Q: Which surface of the target, a bacterial OsmC family protein, does this 90-residue minibinder cover?
Target: MAGEDLVVNRVQSSSTTTPGRAINHVRDHQLVIDEPTHLGGPGEQITPAEAFLAGVSACGVLLVQGRARDTRVRLDRVEATIEGIRQRSDTSVFQRIEIRFLLAGPSHAEAIDLVDHYKRR
Starting binder: NNNKVYVVEFVDEFVKDEEEAKEIKKEVEKLAKEVKKELEDDDDASLRVLVVVHPLPGGGYVVEVEADGSEKAVERAIRRVRRYLRRFRQ

In silico complex, binder last:
Amino acid sequence: MAGEDLVVNRVQSSSTTTPGRAINHVRDHQLVIDEPTHLGGPGEQITPAEAFLAGVSACGVLLVQGRARDTRVRLDRVEATIEGIRQRSDTSVFQRIEIRFLLAGPSHAEAIDLVDHYKRR
Amino acid sequence: NNNKVYVVEFVDEFVKDEEEAKEIKKEVEKLAKEVKKELEDDDDASLRVLVVVHPLPGGGYVVEVEADGSEKAVERAIRRVRRYLRRFRQ
């Protein structure tokens, strides 16, 4: 079968007149990203690492909600907290990534199943 | 149990050495057993900890720790794991 079985997401990022500040355009939306102050940026907006981690945690929350809906598991609330830990001497890689899901509504076994769906994706 | 909150927490520790990964897995499993014993008498506590080591495609290893259960039980386990990992890296 020839055809499009790909999903393409496009983000355009550009410098601004403020050093260490980038603006990102996605469709008709914008997101400002700052380098942290210890790297010479303003440190007033979300950092690149934070934006990346936010994408991961938000995806987790949305996939858990979707699974709960699809499997008819009661889910009153889901929250995710994510941390990426890097050594200051080598910020090019994460030493550790931690993500915590808090779920109100499901049983323990149901909570495991909902989050396992996210982890396998 | 409608008011009960459950937590599922993942800690992915990235290491270069397979023997380090195995050492972390062994110690985290030991810590998990200790925390489970401390919580034995608490009817409201539930805790499960799973640890798996995976090689990474580009080299190195990840130690995947999952702790799930009641909020305070998971927090106690993860606090122990974080404390160990901090000392391991010293």

A: It covers the target's strand from Gln95 to Ala104 and the helix from His108 to Lys119. The binder's first strand pairs with that target strand through backbone hydrogen bonds at binder positions 6, 8, 10, 12 and 14. Their side chains mostly point to the helix side, while those between them face the target's Arg96, Glu98, Arg100 and Leu102. All structures and outcomes here are computed predictions, untested by experiment.

Q: Taking that binder as the parent sequence, what does Val11Asn/Arg89His do?

A: It scores below the parent sequence. Binder Val11, in the first strand, lies against target Arg96 and Glu98, and Arg89, in the second helix, touches target Gln95. The variant has no reliable predicted placement, so its contacts cannot be read. Asparagine favors strands less than valine does, but either mutation could be responsible.

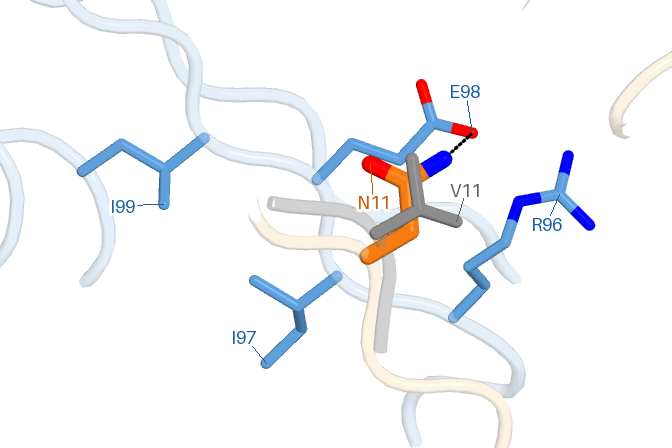
Val11Asn near target Arg96 and Glu98, with the old side chain gray, the new one orange and target residues blue. Here and below, any dashes link polar atoms that lie close in one sampled model; only those that persist from model to model count as bonds in the text.

Q: What about Asp68Met, in the binder's third strand?

A: This variant also scores lower. Aspartate hydrogen-bonds to target His108 and touches Ile112, whereas methionine keeps only the Ile112 contact. Binder Gly69 loses its backbone bond to His108 too, and Arg48 leaves Ile112. Binder Phe10 gains target Tyr118, but that apparently cannot replace the polar anchoring.

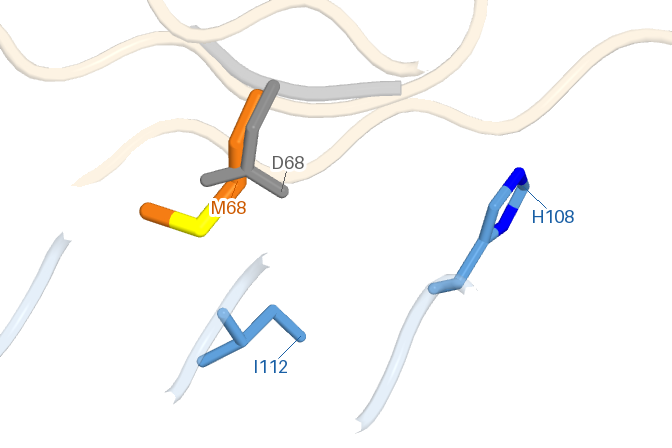
Asp68Met beside target His108 and Ile112.

Q: How does Tyr6Ile/Glu9His, in the first strand, fare?

A: It scores above the parent sequence and takes its place. Ile6 keeps the backbone bond to target Leu103 and the contact with His108, while trading Ser107 for nonpolar Ala111. Glu9 formed a salt bridge with target Arg100 but sat near the like-charged Glu98. His9 hydrogen-bonds to Glu98 and still rests against Arg100. Snugger packing and relief of repulsion are both plausible, and this variant cannot separate them.

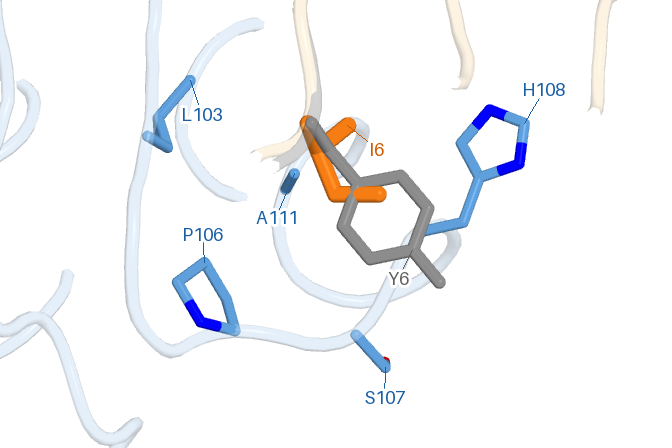
Tyr6Ile among target Leu103, Ser107, His108 and Ala111.

Q: And Phe14Tyr, further along that strand?

A: The score is about level, so the parent sequence stays. Both rings lie against target Gln95, Arg96 and Ile97, with the same backbone bond to Gln95. The extra hydroxyl seems tolerated, although a salt bridge from binder Glu64 to target Lys119 disappears.

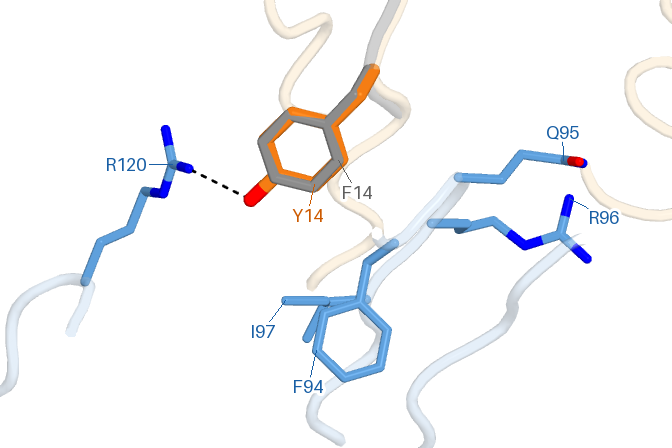
Phe14Tyr with target Gln95, Arg96 and Ile97.

Q: What comes of Val7Leu/Phe14Glu?

A: The pair scores below the parent sequence. Binder Leu7 reaches target Leu102 as well as Arg100. Glu14 retains the backbone bond but loses all of the ring's packing against target Gln95, Arg96 and Ile97. That loss is the likelier cause, though the mutations come together.

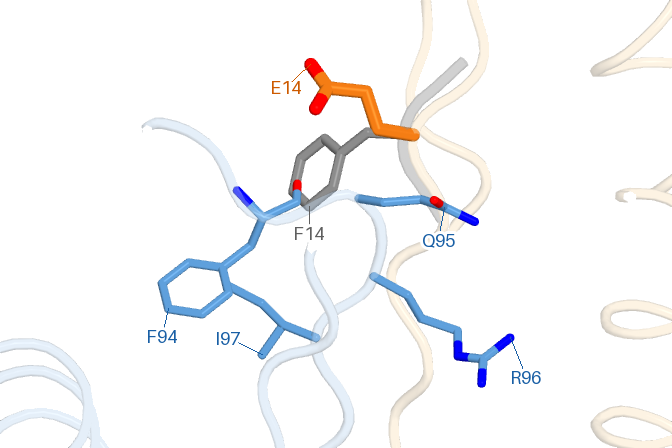
Phe14Glu next to target Gln95, Arg96 and Ile97.

Q: How about Phe14Asn alone?

A: It scores far below the parent sequence, and the model cannot place the binder with confidence. A small polar amide probably cannot cover target Gln95, Arg96 and Ile97 as the ring does, which may loosen this end of the strand pairing.

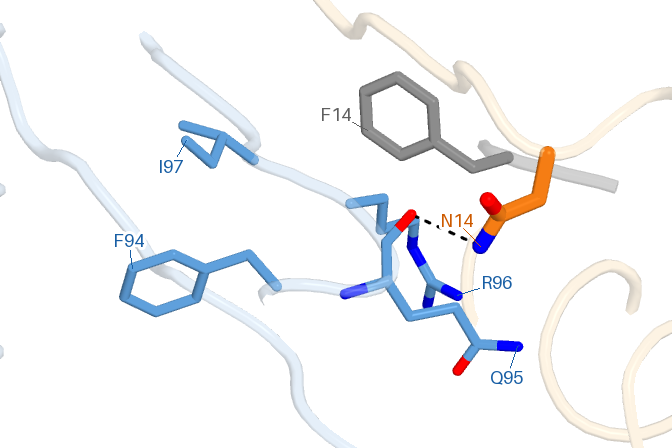
Phe14Asn near target Gln95, Arg96 and Ile97.

Q: Where does Phe14Thr/Gly69Thr land?

A: Far below the parent sequence, again with no dependable placement. Threonine removes the ring at binder position 14 and adds bulk at position 69, where glycine just grazes target His108. Either change could hurt, and their shares are unknown.

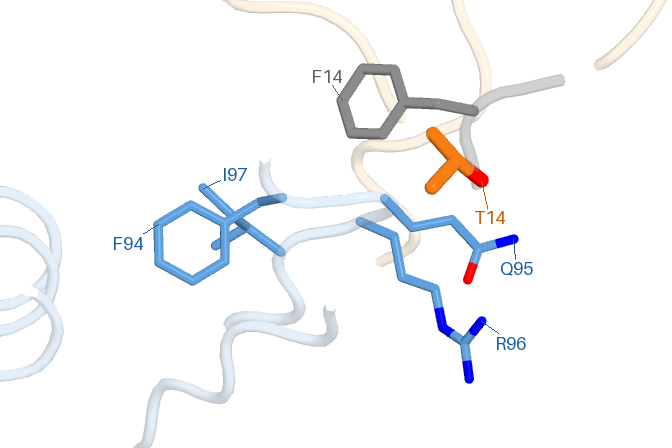
Phe14Thr alongside target Gln95, Arg96 and Ile97.

Q: What happens with Phe14Leu?

A: Leucine scores below phenylalanine. It keeps the backbone bond and side-chain contact with target Gln95 but reaches neither Arg96 nor Ile97. Binder Glu13 gains a hydrogen bond to Gln95, without making up the difference. Being hydrophobic seems insufficient here, and the breadth of an aromatic ring probably matters.

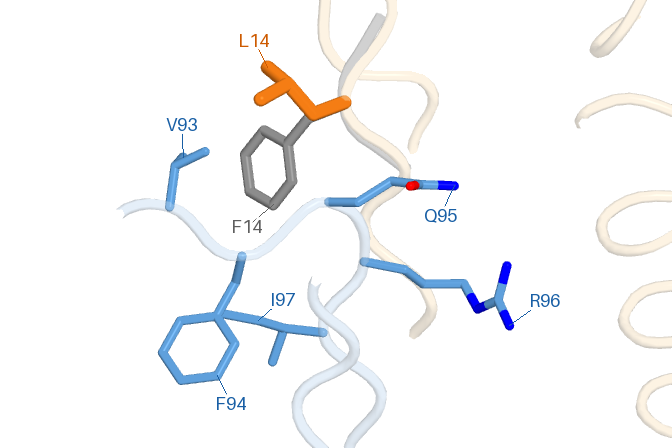
Phe14Leu by target Gln95, Arg96 and Ile97.

Q: What is the result of His9Tyr?

A: The variant scores lower than the parent sequence. Tyrosine preserves the hydrogen bond to target Glu98 and the contact with Arg100, and adds packing against Glu98. However, binder Phe10 loses target Ile99, and binder Asp12 loses its salt bridge to Lys119. The larger ring may disturb its neighbors along the strand.

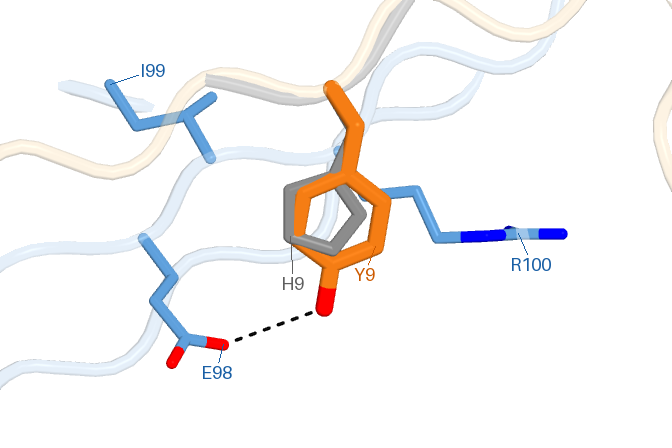
His9Tyr with target Glu98 and Arg100.

Q: And Val11Asn/Asp68Gln?

A: This one scores far below the parent sequence, with the binder's position left uncertain. It replaces the valine lying against target Arg96 and Glu98, and the aspartate bonded to His108. Both variants containing Val11Asn lack a reliable placement, which casts suspicion on it, but neither isolates it.

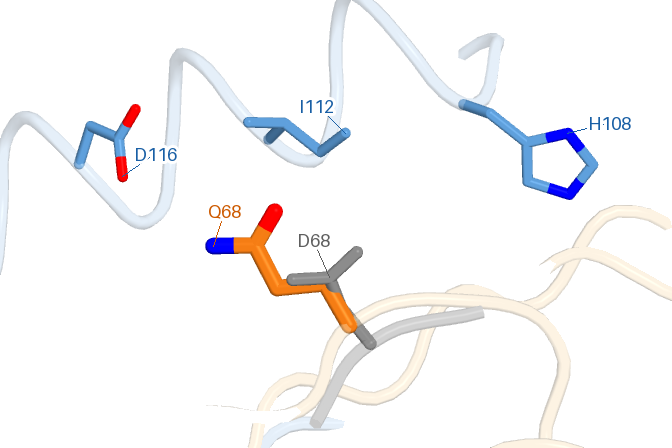
Asp68Gln near target His108, Ile112 and Asp116.

Q: What does Glu13Lys/Leu85Asp do?

A: It scores below the parent sequence. Binder Glu13 forms a salt bridge with target Arg96, and lysine puts a like charge there instead. Asp85, in the second helix, supplies a new bridge to Arg96 at the cost of leucine's packing. Binder Arg82 also ends up near Arg96, and Arg89 leaves target Gln95. The crowding of positive charge may outweigh the new bridge.

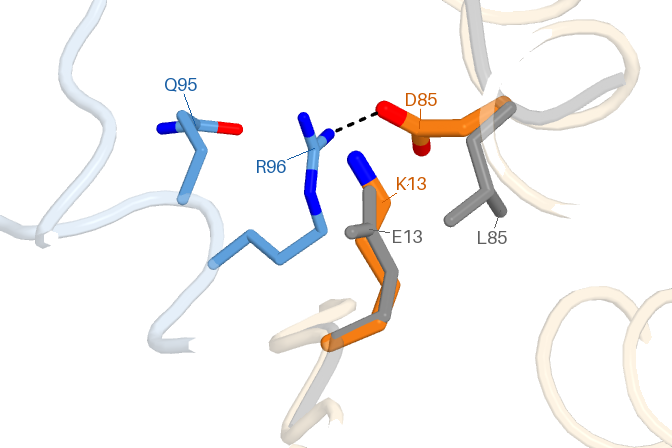
Glu13Lys/Leu85Asp around target Gln95 and Arg96.

Q: How does Val11Ile compare?

A: It scores about the same and is not carried forward. Isoleucine, branched and strand-friendly like valine, touches the same target residues, Arg96 and Glu98. The salt bridge from binder Asp12 to target Lys119 vanishes without apparent cost.

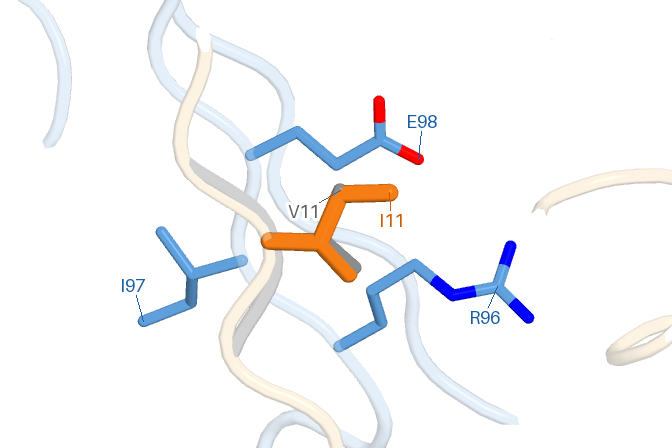
Val11Ile against target Arg96 and Glu98.

Q: What about Val5Pro/Glu75Asp?

A: This variant scores higher and becomes the parent sequence. Pro5, in the loop before the first strand, keeps target Leu102 but gives up Ala104, while binder Val7 gains Leu102. In the second helix, Glu75 had no lasting target contact, whereas the shorter Asp75 forms a salt bridge with target Arg100. The bridge may help, as may a stiffer loop, but neither mutation is tested alone.

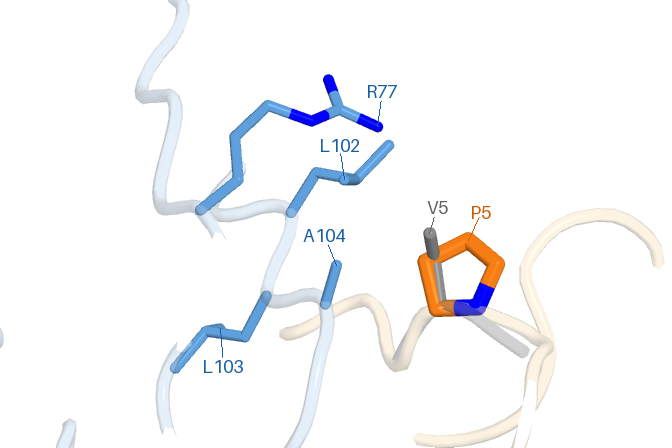
Val5Pro beside target Leu102 and Ala104.

Q: What follows from Asp12Tyr?

A: The score hardly moves, and Asp12 stays. Tyrosine keeps the backbone bond to target Ile97 and adds side-chain packing there. It gives up the salt bridge to target Lys119, which binder Glu66 takes over, so the exchange may simply balance.

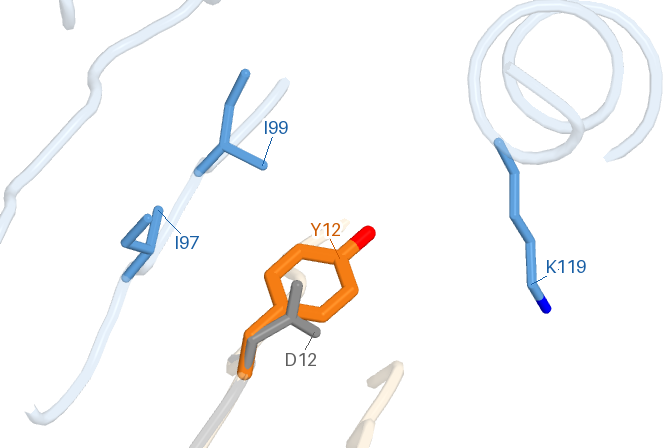
Asp12Tyr near target Ile97 and Lys119.

Q: And Phe10Leu, in the middle of the first strand?

A: It scores above the parent sequence and is carried forward. Phenylalanine touches target Ile99, Phe101, Val115 and Lys119. Leucine keeps Ile99, Lys119 and the backbone bond to Ile99, and exchanges Phe101 and Val115 for Tyr118. Binder Val8 now reaches target Ala111, and Glu66 bridges to Lys119. The smaller side chain may let the binder settle better against the target helix.

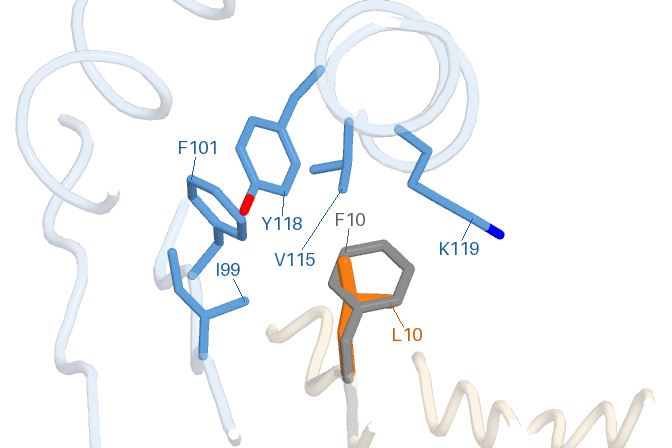
Phe10Leu among target Ile99, Phe101, Val115, Tyr118 and Lys119.

Q: How does Leu10Ile/Asp68Arg do?

A: It scores below the new parent sequence. Ile10 loses target Tyr118, and Arg68 touches Ile112 without hydrogen-bonding to His108. Binder Val8 and Arg48 also let go of target Ala111 and Ile112, respectively. Binder Phe14 gains target Arg96 and Glu64 bridges to Lys119, apparently too little in return. The missing His108 bond echoes Asp68Met, though either mutation may contribute.

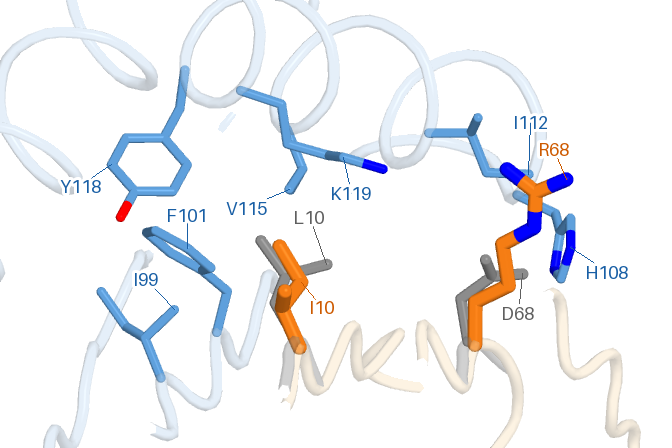
Leu10Ile/Asp68Arg with target Ile99, His108, Ile112, Tyr118 and Lys119.

Q: What does Glu13Ala give?

A: A score below the parent sequence. Alanine only brushes target Gln95 and Arg96, losing glutamate's salt bridge and packing with Arg96. Contacts shift elsewhere too: binder Pro5 and Phe14 gain target Ala104 and Arg96, while Val7 and Val8 lose Leu102 and Ala111. Together with the variant containing Glu13Lys, this suggests that a negative charge suits position 13.

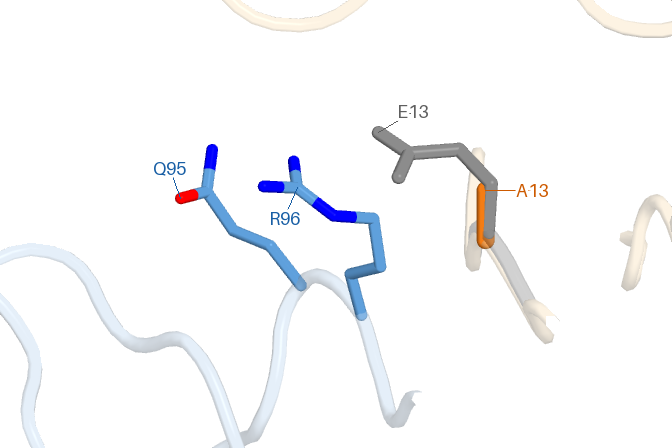
Glu13Ala next to target Gln95 and Arg96.

Q: What about Pro5His/Arg48Trp?

A: The combination scores lower. His5 touches target Ala104 as well as Leu102, but Trp48, in the binder's second strand, merely skims His108 where arginine lay against Ile112. Binder Val7 and Val8 again lose target Leu102 and Ala111. The bulkier residues may shift the binder's seating, though the cost cannot be assigned to either.

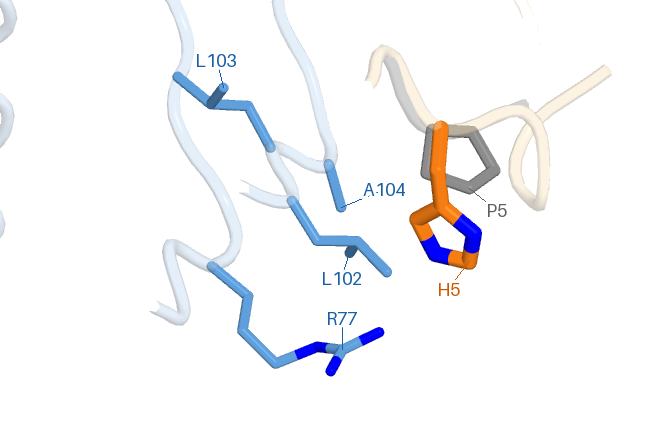
Pro5His by target Leu102 and Ala104.

Q: And Ile6Tyr, which restores the starting residue?

A: Tyrosine scores below isoleucine. It keeps the backbone bond to target Leu103, touches His108 and Ala111, and adds Ile112. Yet binder Asp68 loses its hydrogen bond to His108, and Val7 and Val8 lose target Leu102 and Ala111. The ring probably crowds this corner. This single mutation supports Ile6 in the present sequence, without settling what His9 contributed earlier.

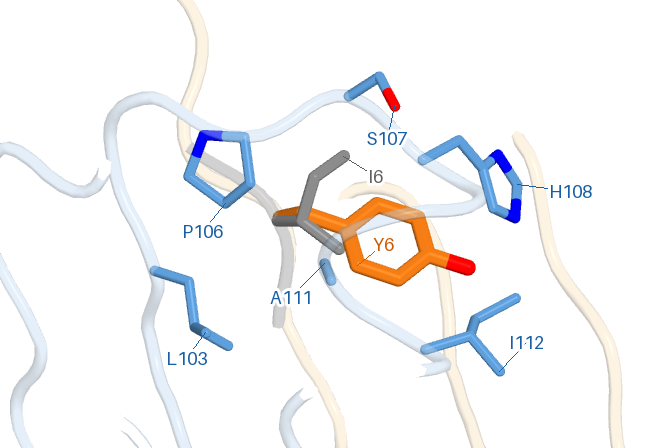
Ile6Tyr among target Leu103, His108, Ala111 and Ile112.

Q: Which design is best overall?

A: The one carrying Val5Pro/Tyr6Ile/Glu9His/Phe10Leu/Glu75Asp. It scores far above the starting binder, and its interface is predicted with confidence.
Final binder: NNNKPIVVHLVDEFVKDEEEAKEIKKEVEKLAKEVKKELEDDDDASLRVLVVVHPLPGGGYVVEVEADGSEKAVDRAIRRVRRYLRRFRQ

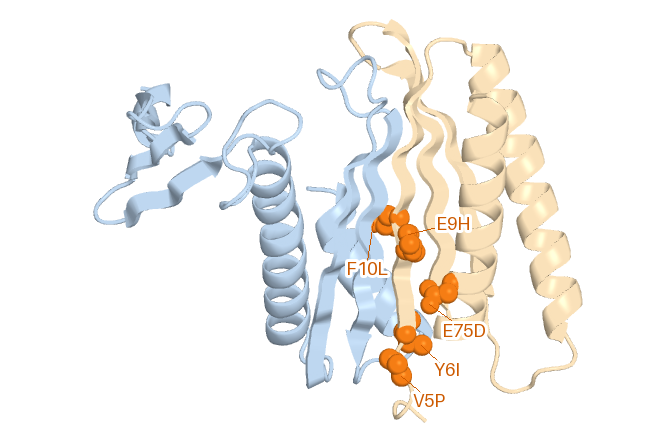
The final complex, with the target pale blue, the binder pale orange and side chains that differ from the start as orange spheres.

Q: What does this target want from a binder?

A: The predictions favor a strand paired with target Gln95 to Leu103, with side chains sized to their sites. Facing the target helix, they prefer medium aliphatic residues, Ile6 and Leu10, to aromatic rings. Binder position 14 is the reverse, suiting phenylalanine or tyrosine across target Gln95 and Ile97. Position 11 accepts valine or isoleucine, and position 12 tolerates aspartate or tyrosine.

Among polar contacts, they favor binder Glu13 against target Arg96 and Asp68 bonded to target His108, with Gly69 beside it. Binder His9 near target Glu98, Asp75 near target Arg100 and Pro5 against target Leu102 belong to the best design, though each arrived with another mutation.

The predictions argue against smaller or nonaromatic residues at binder position 14, tyrosine at 6 or 9, and loss of the acid at 13 or 68. Asparagine at 11 is suspect. Extra contacts at one position are a poor guide, since they can come at the expense of the neighbors.